# Substitutions in a minibinder against a Rotaria tetratricopeptide repeat protein

The target is a tetratricopeptide repeat protein from Rotaria.

Target sequence: MGKLMLKVGHFNQAVELYNELIKKTTNDSDPAHIYHQLGWLKNEQGQYQQAAAFYEKSLEAHRKTLPESDPSLAPTLNNIGLCDYYMADYSTALQFYEKELNLIQKSLLQNHLNFAASYSCISDIHNKIGDFSKVLEFYEKSFKIRENSLSPNHPDLSTSYNNIGQVYDNMGNYVKALELCKKRYGN

Starting binder sequence: MPRRPRRPRARSGYLFWRGSASVAPGSPLAPLYAAFRRWVRENGIDSPEDADADDVLEFLARYR

Here is the predicted structure of the unmutated complex.
């Protein structure tokens, strides 16, 4: 409970800092970075509508200096998608994740761990929708990147095993689910 | 242990730090990011991308 009160004070101080910094900006790209950070702060407070609004302001500011195809937009698109996911606006969340993936693919960073994170987010949405064939498709894409990039003991790899195992369990394939659950603990 | 799923790494300290690469040297954000890199090193964090959200918030709160 004392941690929560310190956290609230830290958020307020961070917002004050960014409001001061935005007054000092002299180029068109600085407001975009600051709006992104304000969005992140609102997201960390669980204020997802306000977070999404700040991320949209970040994208609007970026358009003054960057094309929509610029891969530096990908983190902001990912975070808007996550905001929509937490607000249960799944169709909008998918649109933003697909935009993000399109940017990353055009930059030829196909095996980057950011792909794995985005695929997991898309899979989470399909799990909420109940489209289990797509859940498996995207979790397995995420898992393959993580398996090739991470050590066998990495927590994200264990998370991937658990997620895929859960999908098989929901489908009634308990043998496969058990096999993947054993891999979750790194045995 | 019931806890909410951890947020993807791209949403925590990694996301905060990735914005530093496109910041012009004369930007008011440049000294902020330079100070964060020093703060991370002084606090025994291997790299800026390894900071979590609480680390970033503590830094921002004290930067003023």
């Amino acid at each position: 409970m004392g941690k929560l009160m310190l956290k609230v004070g830290h958020f307020n101080q961070a917002v004050e800092l960014y409001n001061e910094l935005i007054k000092k900006t002299t180029n068109d790209s600085d407001p975009a970075h600051i709006y992104h950070q304000l969005g992140w702060l609102k997201n960390e407070q669980g204020q997802y509508q306000q977070a999404a609004a700040f991320y949209e302001k970040s994208l609007e500011a970026h358009r003054k200096t960057l094309p929509e195809s610029d891969p530096s937009l990908a983190p902001t698109l990912n975070n808007i998608g996550l905001c929509d996911y937490y607000m249960a606006d799944y169709s909008t969340a998918l649109q933003f994740y697909e935009k993000e993936l399109n940017l990353i693919q055009k930059s030829l960073l196909q095996n980057h761990l950011n792909f794995a994170a985005s695929y997991s987010c898309i899979s989470d949405i399909h799990n909420k929708i109940g489209d289990f064939s797509k859940v498996l498709e995207f979790y397995e894409k995420s898992f393959k990147i993580r398996e090739n990039s991470l050590s066998p003991n990495h927590p994200d790899l264990s998370t991937s095993y658990n997620n895929i195992g859960q999908v098989y369990d929901n489908m009634g394939n308990y043998v496969k689910a058990l096999e993947l659950c054993k891999k979750r603990y790194g045995n | 242990m019931p806890r909410r799923p951890r947020r993807p790494r791209a949403r925590s300290g990694y996301l905060f730090w990735r914005g530093s690469a496109s910041v012009a040297p004369g930007s008011p954000l440049a000294p902020l990011y330079a100070a964060f890199r020093r703060w991370v090193r002084e606090n025994g964090i291997d790299s800026p991308e390894d900071a979590d959200a609480d680390d970033v918030l503590e830094f921002l709160a004290r930067y003023r």

Every structure and outcome described here is computed, and none rests on a binding measurement.

Mutant 1. L15E replaces a leucine in the binder's first helix that rests against target Pro75. Predicted recognition of the target improves, and this mutant becomes the template, the design on which further substitutions are made. Glu15 only grazes Pro75, but the binder shifts, bringing its Pro28 against target Leu21 and its Ala53 against target Trp40 and Glu44. The benefit probably comes from this repositioning.

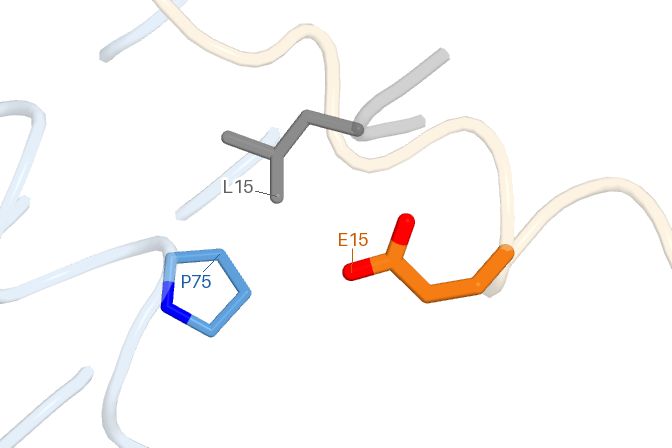
L15E near target Pro75, with the old binder overlaid on the new pose (old side chain gray, new orange, target residues blue). Dashes in these pictures mark polar contacts in a single prediction; the discussion ignores those that don't recur across predictions.

Mutant 2. L32I/A53P/A61F alters Leu32 in helix 2, which brushes target Leu17, Tyr18 and Leu21, and two helix 3 residues: Ala53, against target Trp40 and Glu44, and Ala61, against target His10. Should these substitutions be adopted, the target is expected to be held more weakly. Ile32 meets target Leu21 as Pro28 leaves it, Phe61 adds target Gln13, and Pro53 loses Trp40. The losses may outweigh the gains.

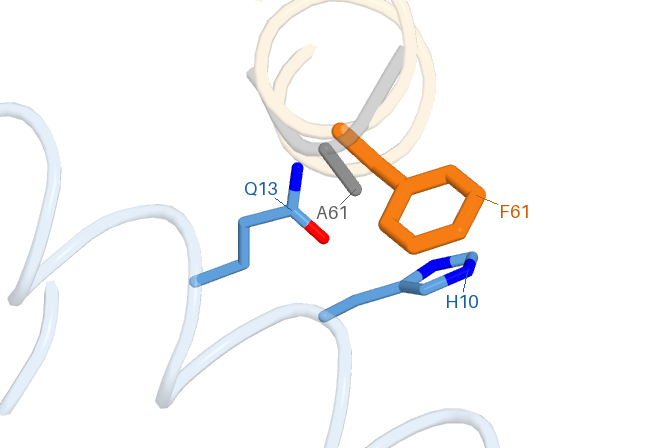
A61F beside target His10 and Gln13.

Mutant 3. L60R replaces a helix 3 leucine seated on target Ala14, Leu17 and Tyr18. It would seem to leave predicted affinity far lower. No reliable binding arrangement emerges, probably because this nonpolar patch cannot compensate for burying a charge.

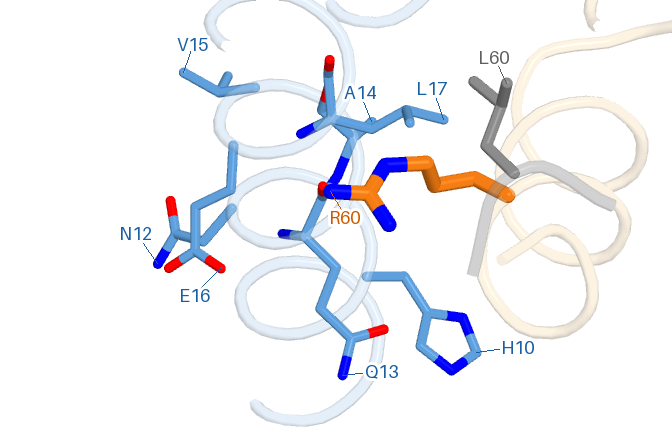
L60R overlaid on the template pose, near target Gln13, Ala14 and Leu17.

Mutant 4. S12F/L60A/Y63R changes Leu60, its helix neighbor Tyr63, which lies on target Leu17, and loop residue Ser12, which touches target Trp40 and has a backbone hydrogen bond with target Gln37. The result is a large predicted loss of affinity. Phe12 and Arg63 keep their partners, but Ala60 misses Leu17, the binder moves, and its Pro28, Ala53 and Val56 lose contacts. Alanine may be too short, although its effect is not isolated.

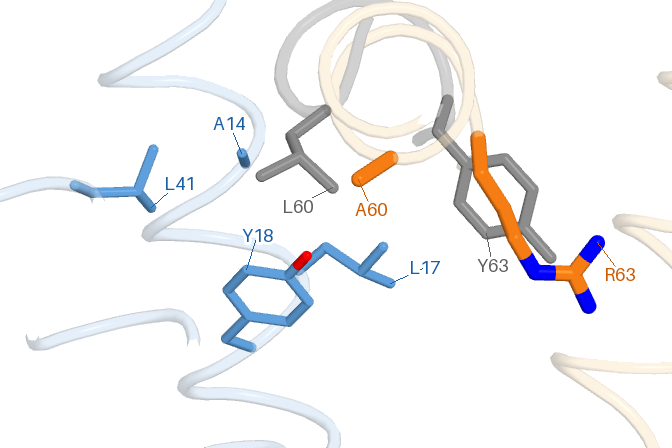
L60A/Y63R with target Ala14, Leu17, Tyr18 and Leu41.

Mutant 5. L60K puts lysine in place of the leucine covering target Ala14, Leu17 and Tyr18. Modelled recognition is far poorer than in the template. The binder cannot be placed with confidence, suggesting that lysine's hydrocarbon stem does not make up for its charged tip.

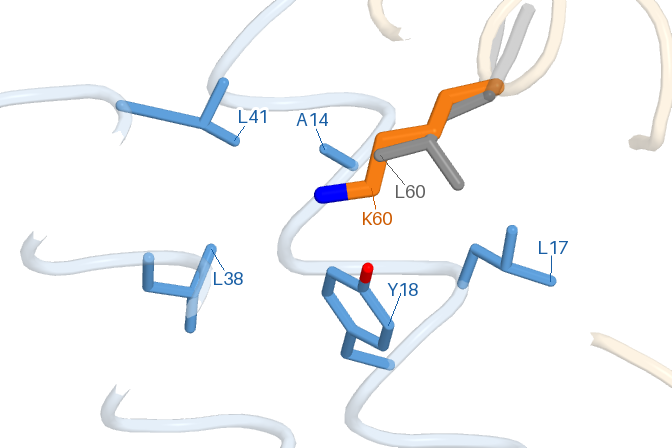
L60K overlaid on the template pose, near target Ala14, Leu17 and Tyr18.

Mutant 6. F16L/S22P/L60D changes Leu60 along with Phe16 of helix 1, which lies on target His33 and His36, and loop residue Ser22, which skims target Ser29 and His33. With these substitutions, the target is predicted to be held far more weakly. The new contacts are uncertain. A carboxylate on the nonpolar patch could suffice to explain the loss, so the other substitutions cannot be judged.

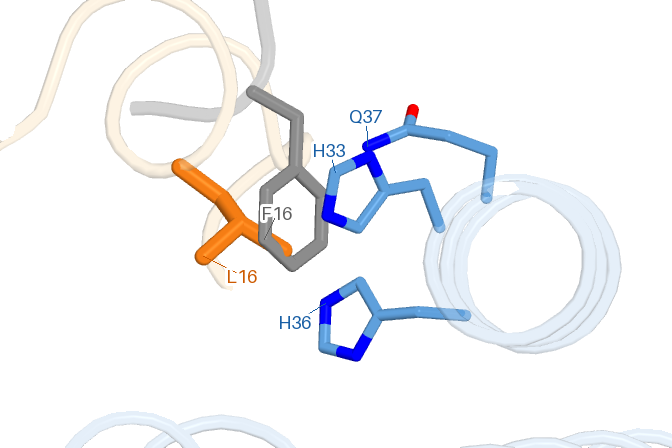
F16L overlaid on the template pose, near target His33, His36 and Gln37.

Mutant 7. S22F/A24N/L57Q alters Ser22, nearby Ala24, which grazes target Asn27, and Leu57 of helix 3, which nestles against target His10, Phe11 and Leu41. Computed affinity comes out far lower, with no dependable pose. A polar amide in leucine's largely hydrophobic seat is a plausible cause, though the loop substitutions may contribute.

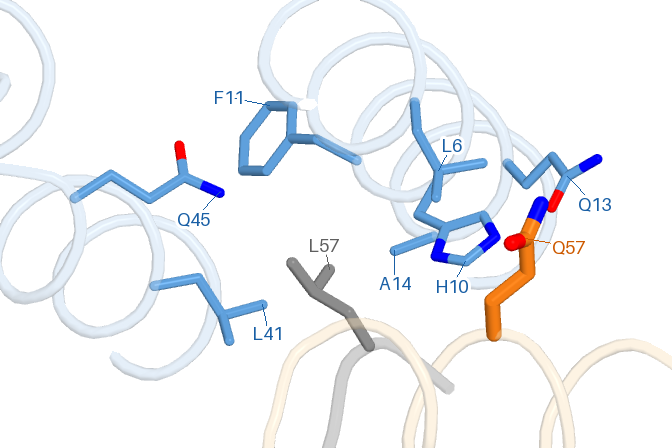
L57Q overlaid on the template pose, near target His10, Phe11 and Leu41.

Mutant 8. P28N/Y33A changes helix 2, where Pro28 contacts target Leu21, Lys24 and Thr25, and Tyr33 lightly touches target His33. A large loss of affinity is predicted. Asn28 trades the proline's packing for a backbone hydrogen bond with target Asp30, Ala33 has no lasting partner, and binder Ala10 reaches target Asn43. Losing either ring may loosen the seating of this helix.

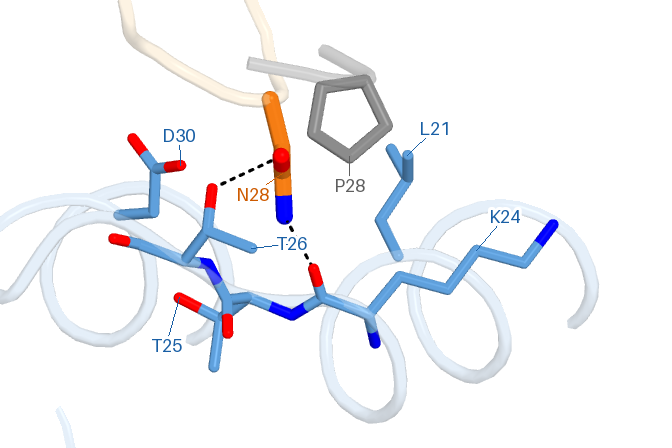
P28N with target Leu21, Lys24, Thr25 and Asp30.

Mutant 9. L32M/Y33D/A61T replaces the lightly engaged Leu32 and Tyr33, together with Ala61 on target His10. Predicted recognition is poorer than in the template. Met32 settles on target Tyr18 and Leu21, Thr61 adds target Gln13, and Asp33 makes no stable contact. As in mutant 2, Pro28 loses Leu21, hinting that binder positions 28 and 32 can compete for it.

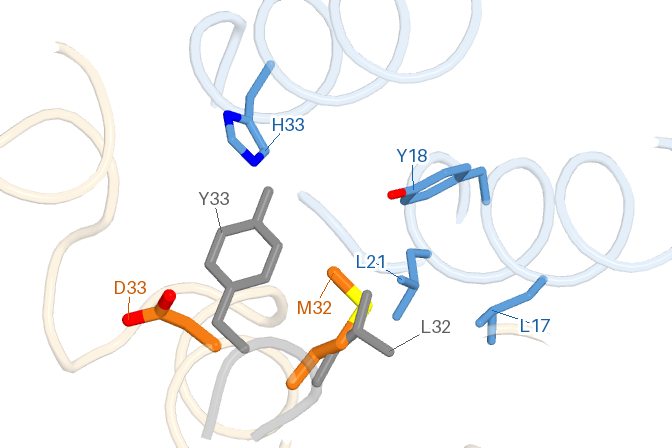
L32M/Y33D with target Leu17, Tyr18, Leu21 and His33.

Mutant 10. W17E/L32F/L57I changes Trp17 of helix 1, which brushes target Tyr18 and Gln37, as well as Leu32 near target Leu21 and Leu57 on target His10, Phe11 and Leu41. If these are adopted, the expected hold on the target is far weaker. Glu17 hydrogen-bonds to target His33 and Phe32 lies on Tyr18 and Leu21, but Ile57 loses Phe11 and Pro28 leaves target Leu21 and Thr25. The new contacts apparently cannot replace that packing.

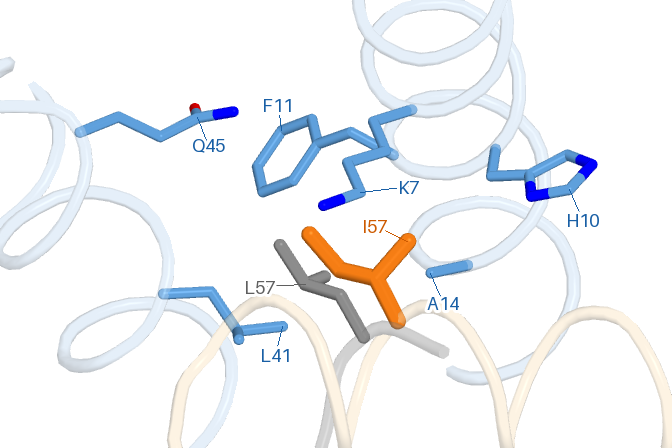
L57I with target His10, Phe11, Ala14 and Leu41.

Mutant 11. F16T/A51W/R64L alters Phe16 on target His33 and His36, loop residue Ala51 at the edge of target Trp40, and terminal Arg64, which touches target Leu17 and forms a salt bridge with target Glu20. These appear to leave predicted affinity far lower, and no pose is well defined. Leucine cannot keep the salt bridge, but a smaller residue 16 or a bulkier residue 51 could also be responsible.

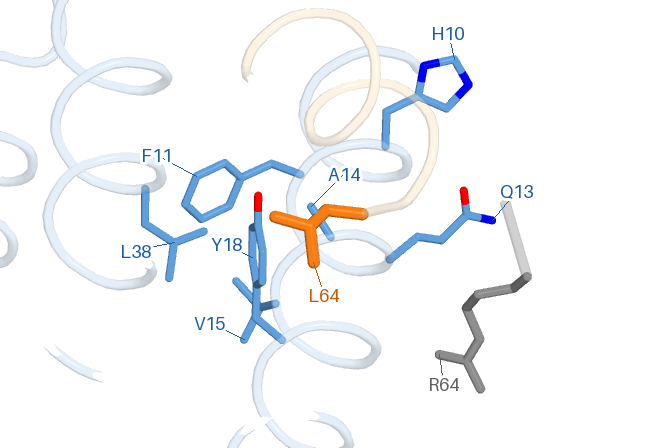
R64L overlaid on the template pose, near target His10, Ala14 and Tyr18.

Mutant 12. P5S/A53S replaces Pro5, a loop residue with no regular target partner, and Ala53, against target Trp40 and Glu44. A gain in affinity is predicted, and this mutant becomes the template. The binder shifts, Ser5 stays unengaged, Ser53 only skims its partners, and Pro28 leaves target Leu21. The contacts do not explain the gain, but they show that this Pro28 contact is not always needed.

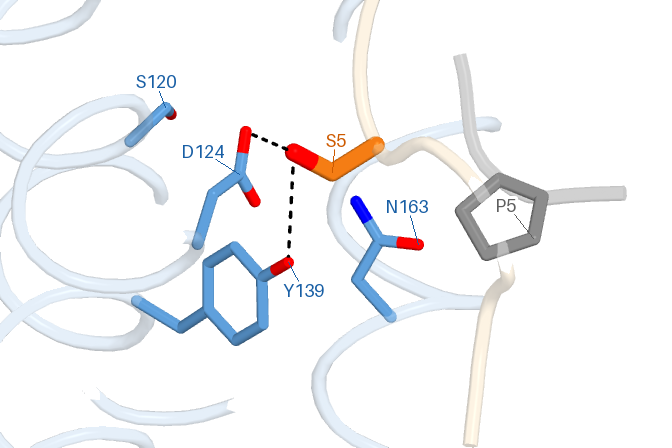
P5S with target Ser120, Asp124, Tyr139 and Asn163.

Mutant 13. Y14M/E15H/L60N changes Leu60 on its nonpolar patch and two loosely engaged helix 1 residues: Tyr14, near target Asn114, and Glu15, near target His36, Gln37 and Asn79. Computed recognition is far poorer than in the template, with no trustworthy pose. Although not isolated, Asn60 fits the inference that this site needs a sizable hydrophobic side chain.

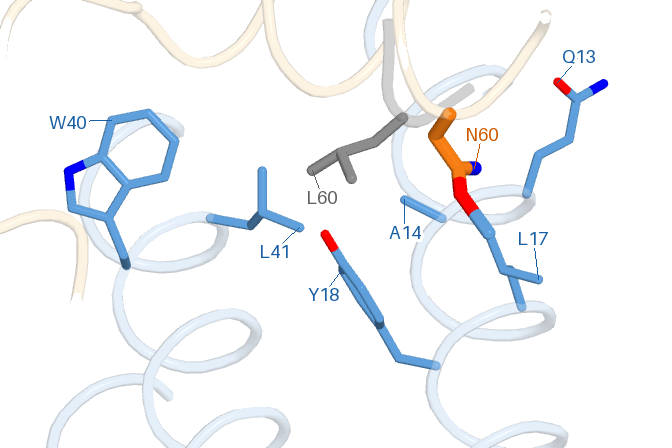
L60N with target Ala14, Leu17, Tyr18 and Trp40.

Mutant 14. W39F shrinks an aromatic residue of helix 2 that has no persistent target contact. Were it adopted, the target would be held about equally tightly, as modelled, so the template stays. Phe39 is also unengaged, which probably explains the tolerance, although binder Glu58 loses touch with target His10.

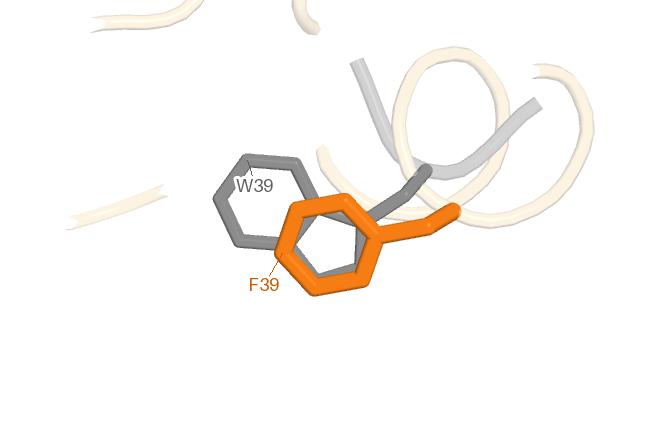
W39F, with no target residue close enough to draw.

Mutant 15. P31R replaces a helix 2 proline that also lacks a steady target partner. It seems to leave predicted affinity lower. Arg31 finds no partner either, yet the pose changes: binder Arg11 engages target His36, Pro75 and Asn78, while binder Arg18, Pro28 and Leu57 lose contacts. The effect is presumably indirect.

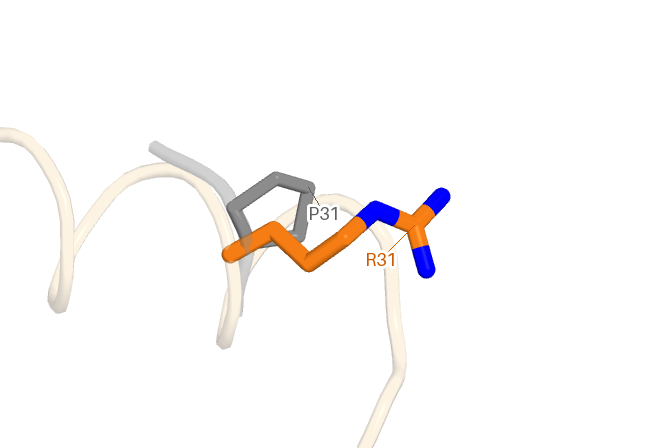
P31R, with no target residue within drawing range.

Mutant 16. F16I/G19S/P31R combines that substitution with two in helix 1, where Phe16 now only grazes target Tyr18 and Gln37, and Gly19 skims target His33. Predicted affinity rises, and all three enter the template. In a shifted pose, Ile16 fits against target His33, His36 and Pro75, while Ser19 and Arg31 stay unengaged. Backbone hydrogen bonds link binder Arg11 to target His36 and Asn79, and binder Gly13 to target Gln37. Since P31R alone is unfavorable, the gain probably requires one or both helix 1 substitutions.

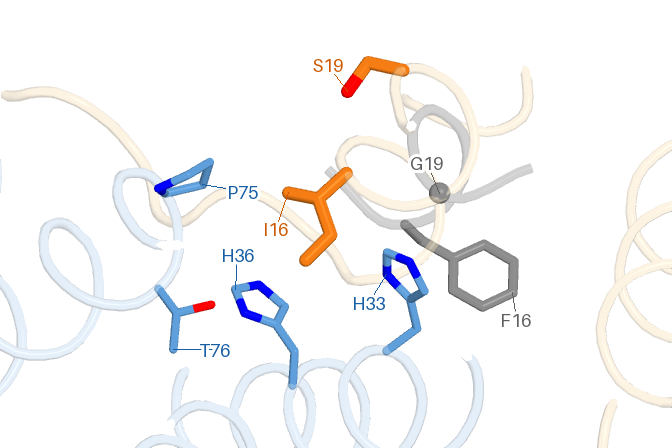
F16I/G19S near target His33, His36, Pro75 and Thr76, with the old binder overlaid on the new pose.

Mutant 17. P2Y/R3Q/Y14Q alters Pro2 and Arg3 in the N-terminal loop, plus Tyr14. Pro2 brushes target Gln166, Arg3 has no fixed partner, and Tyr14 now skims target Gln37. Predicted recognition is far poorer than in the template. No reliable pose results, and the faint original contacts do not explain why.

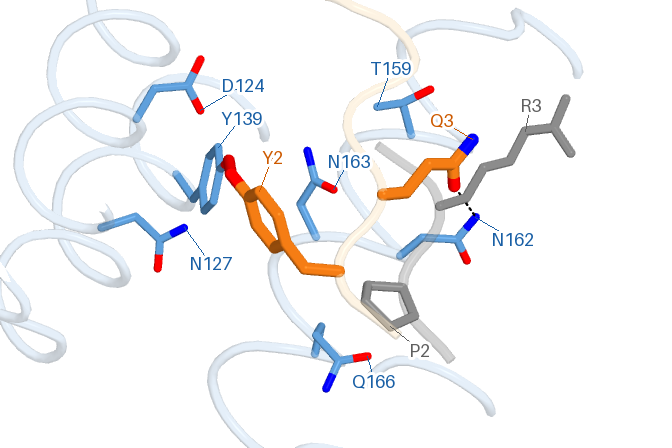
P2Y/R3Q with target Thr159, Asn162, Asn163 and Gln166.

Mutant 18. S53K/A61F enlarges Ser53, now seated against target Trp40 and Glu44, and Ala61, which just reaches target Gln13. Should both be adopted, the target is expected to be held far more weakly. The binder has no well-defined placement, even though lysine could in principle pair with Glu44. Crowding at either position is a possible cause.

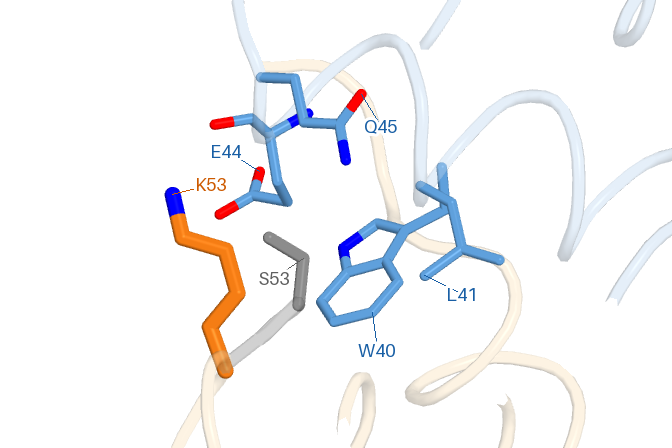
S53K overlaid on the template pose, near target Trp40, Leu41, Glu44 and Gln45.

The best design overall is mutant 16, which carries P5S/L15E/F16I/G19S/P31R/A53S and is predicted to bind far better than the starting binder.

Final binder sequence: MPRRSRRPRARSGYEIWRSSASVAPGSPLARLYAAFRRWVRENGIDSPEDADSDDVLEFLARYR

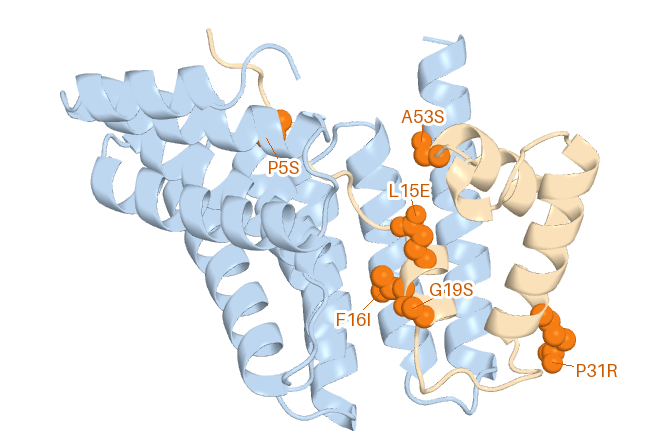
The final complex, with the target pale blue, the binder pale orange and side chains that differ from the start as orange spheres.

The predictions favor a hydrophobic face on binder helix 3, with Leu60 on target Leu17 and Tyr18, Leu57 on target His10 and Leu41, and Val56 on target Trp40 and Leu41. Salt bridges flank this face, from binder Asp54 to target Lys7 and from binder Arg64 to target Glu20. On helix 2, the nonpolar Pro28, Leu29 and Leu32 cover the target around Leu21 and Ile34. Binder Ile16 adds aliphatic packing on target His33, His36 and Pro75, beside the backbone hydrogen bonds of binder residues 11 and 13. Glutamate is preferred to leucine at position 15, apparently through its effect on the pose.

Above all, the predictions favor keeping charge out of binder position 60. Less certainly, since the evidence comes from combined substitutions, they favor retaining leucine at 32, 57 and 60, proline at 28 and arginine at 64, and avoiding large side chains at 53 and 61.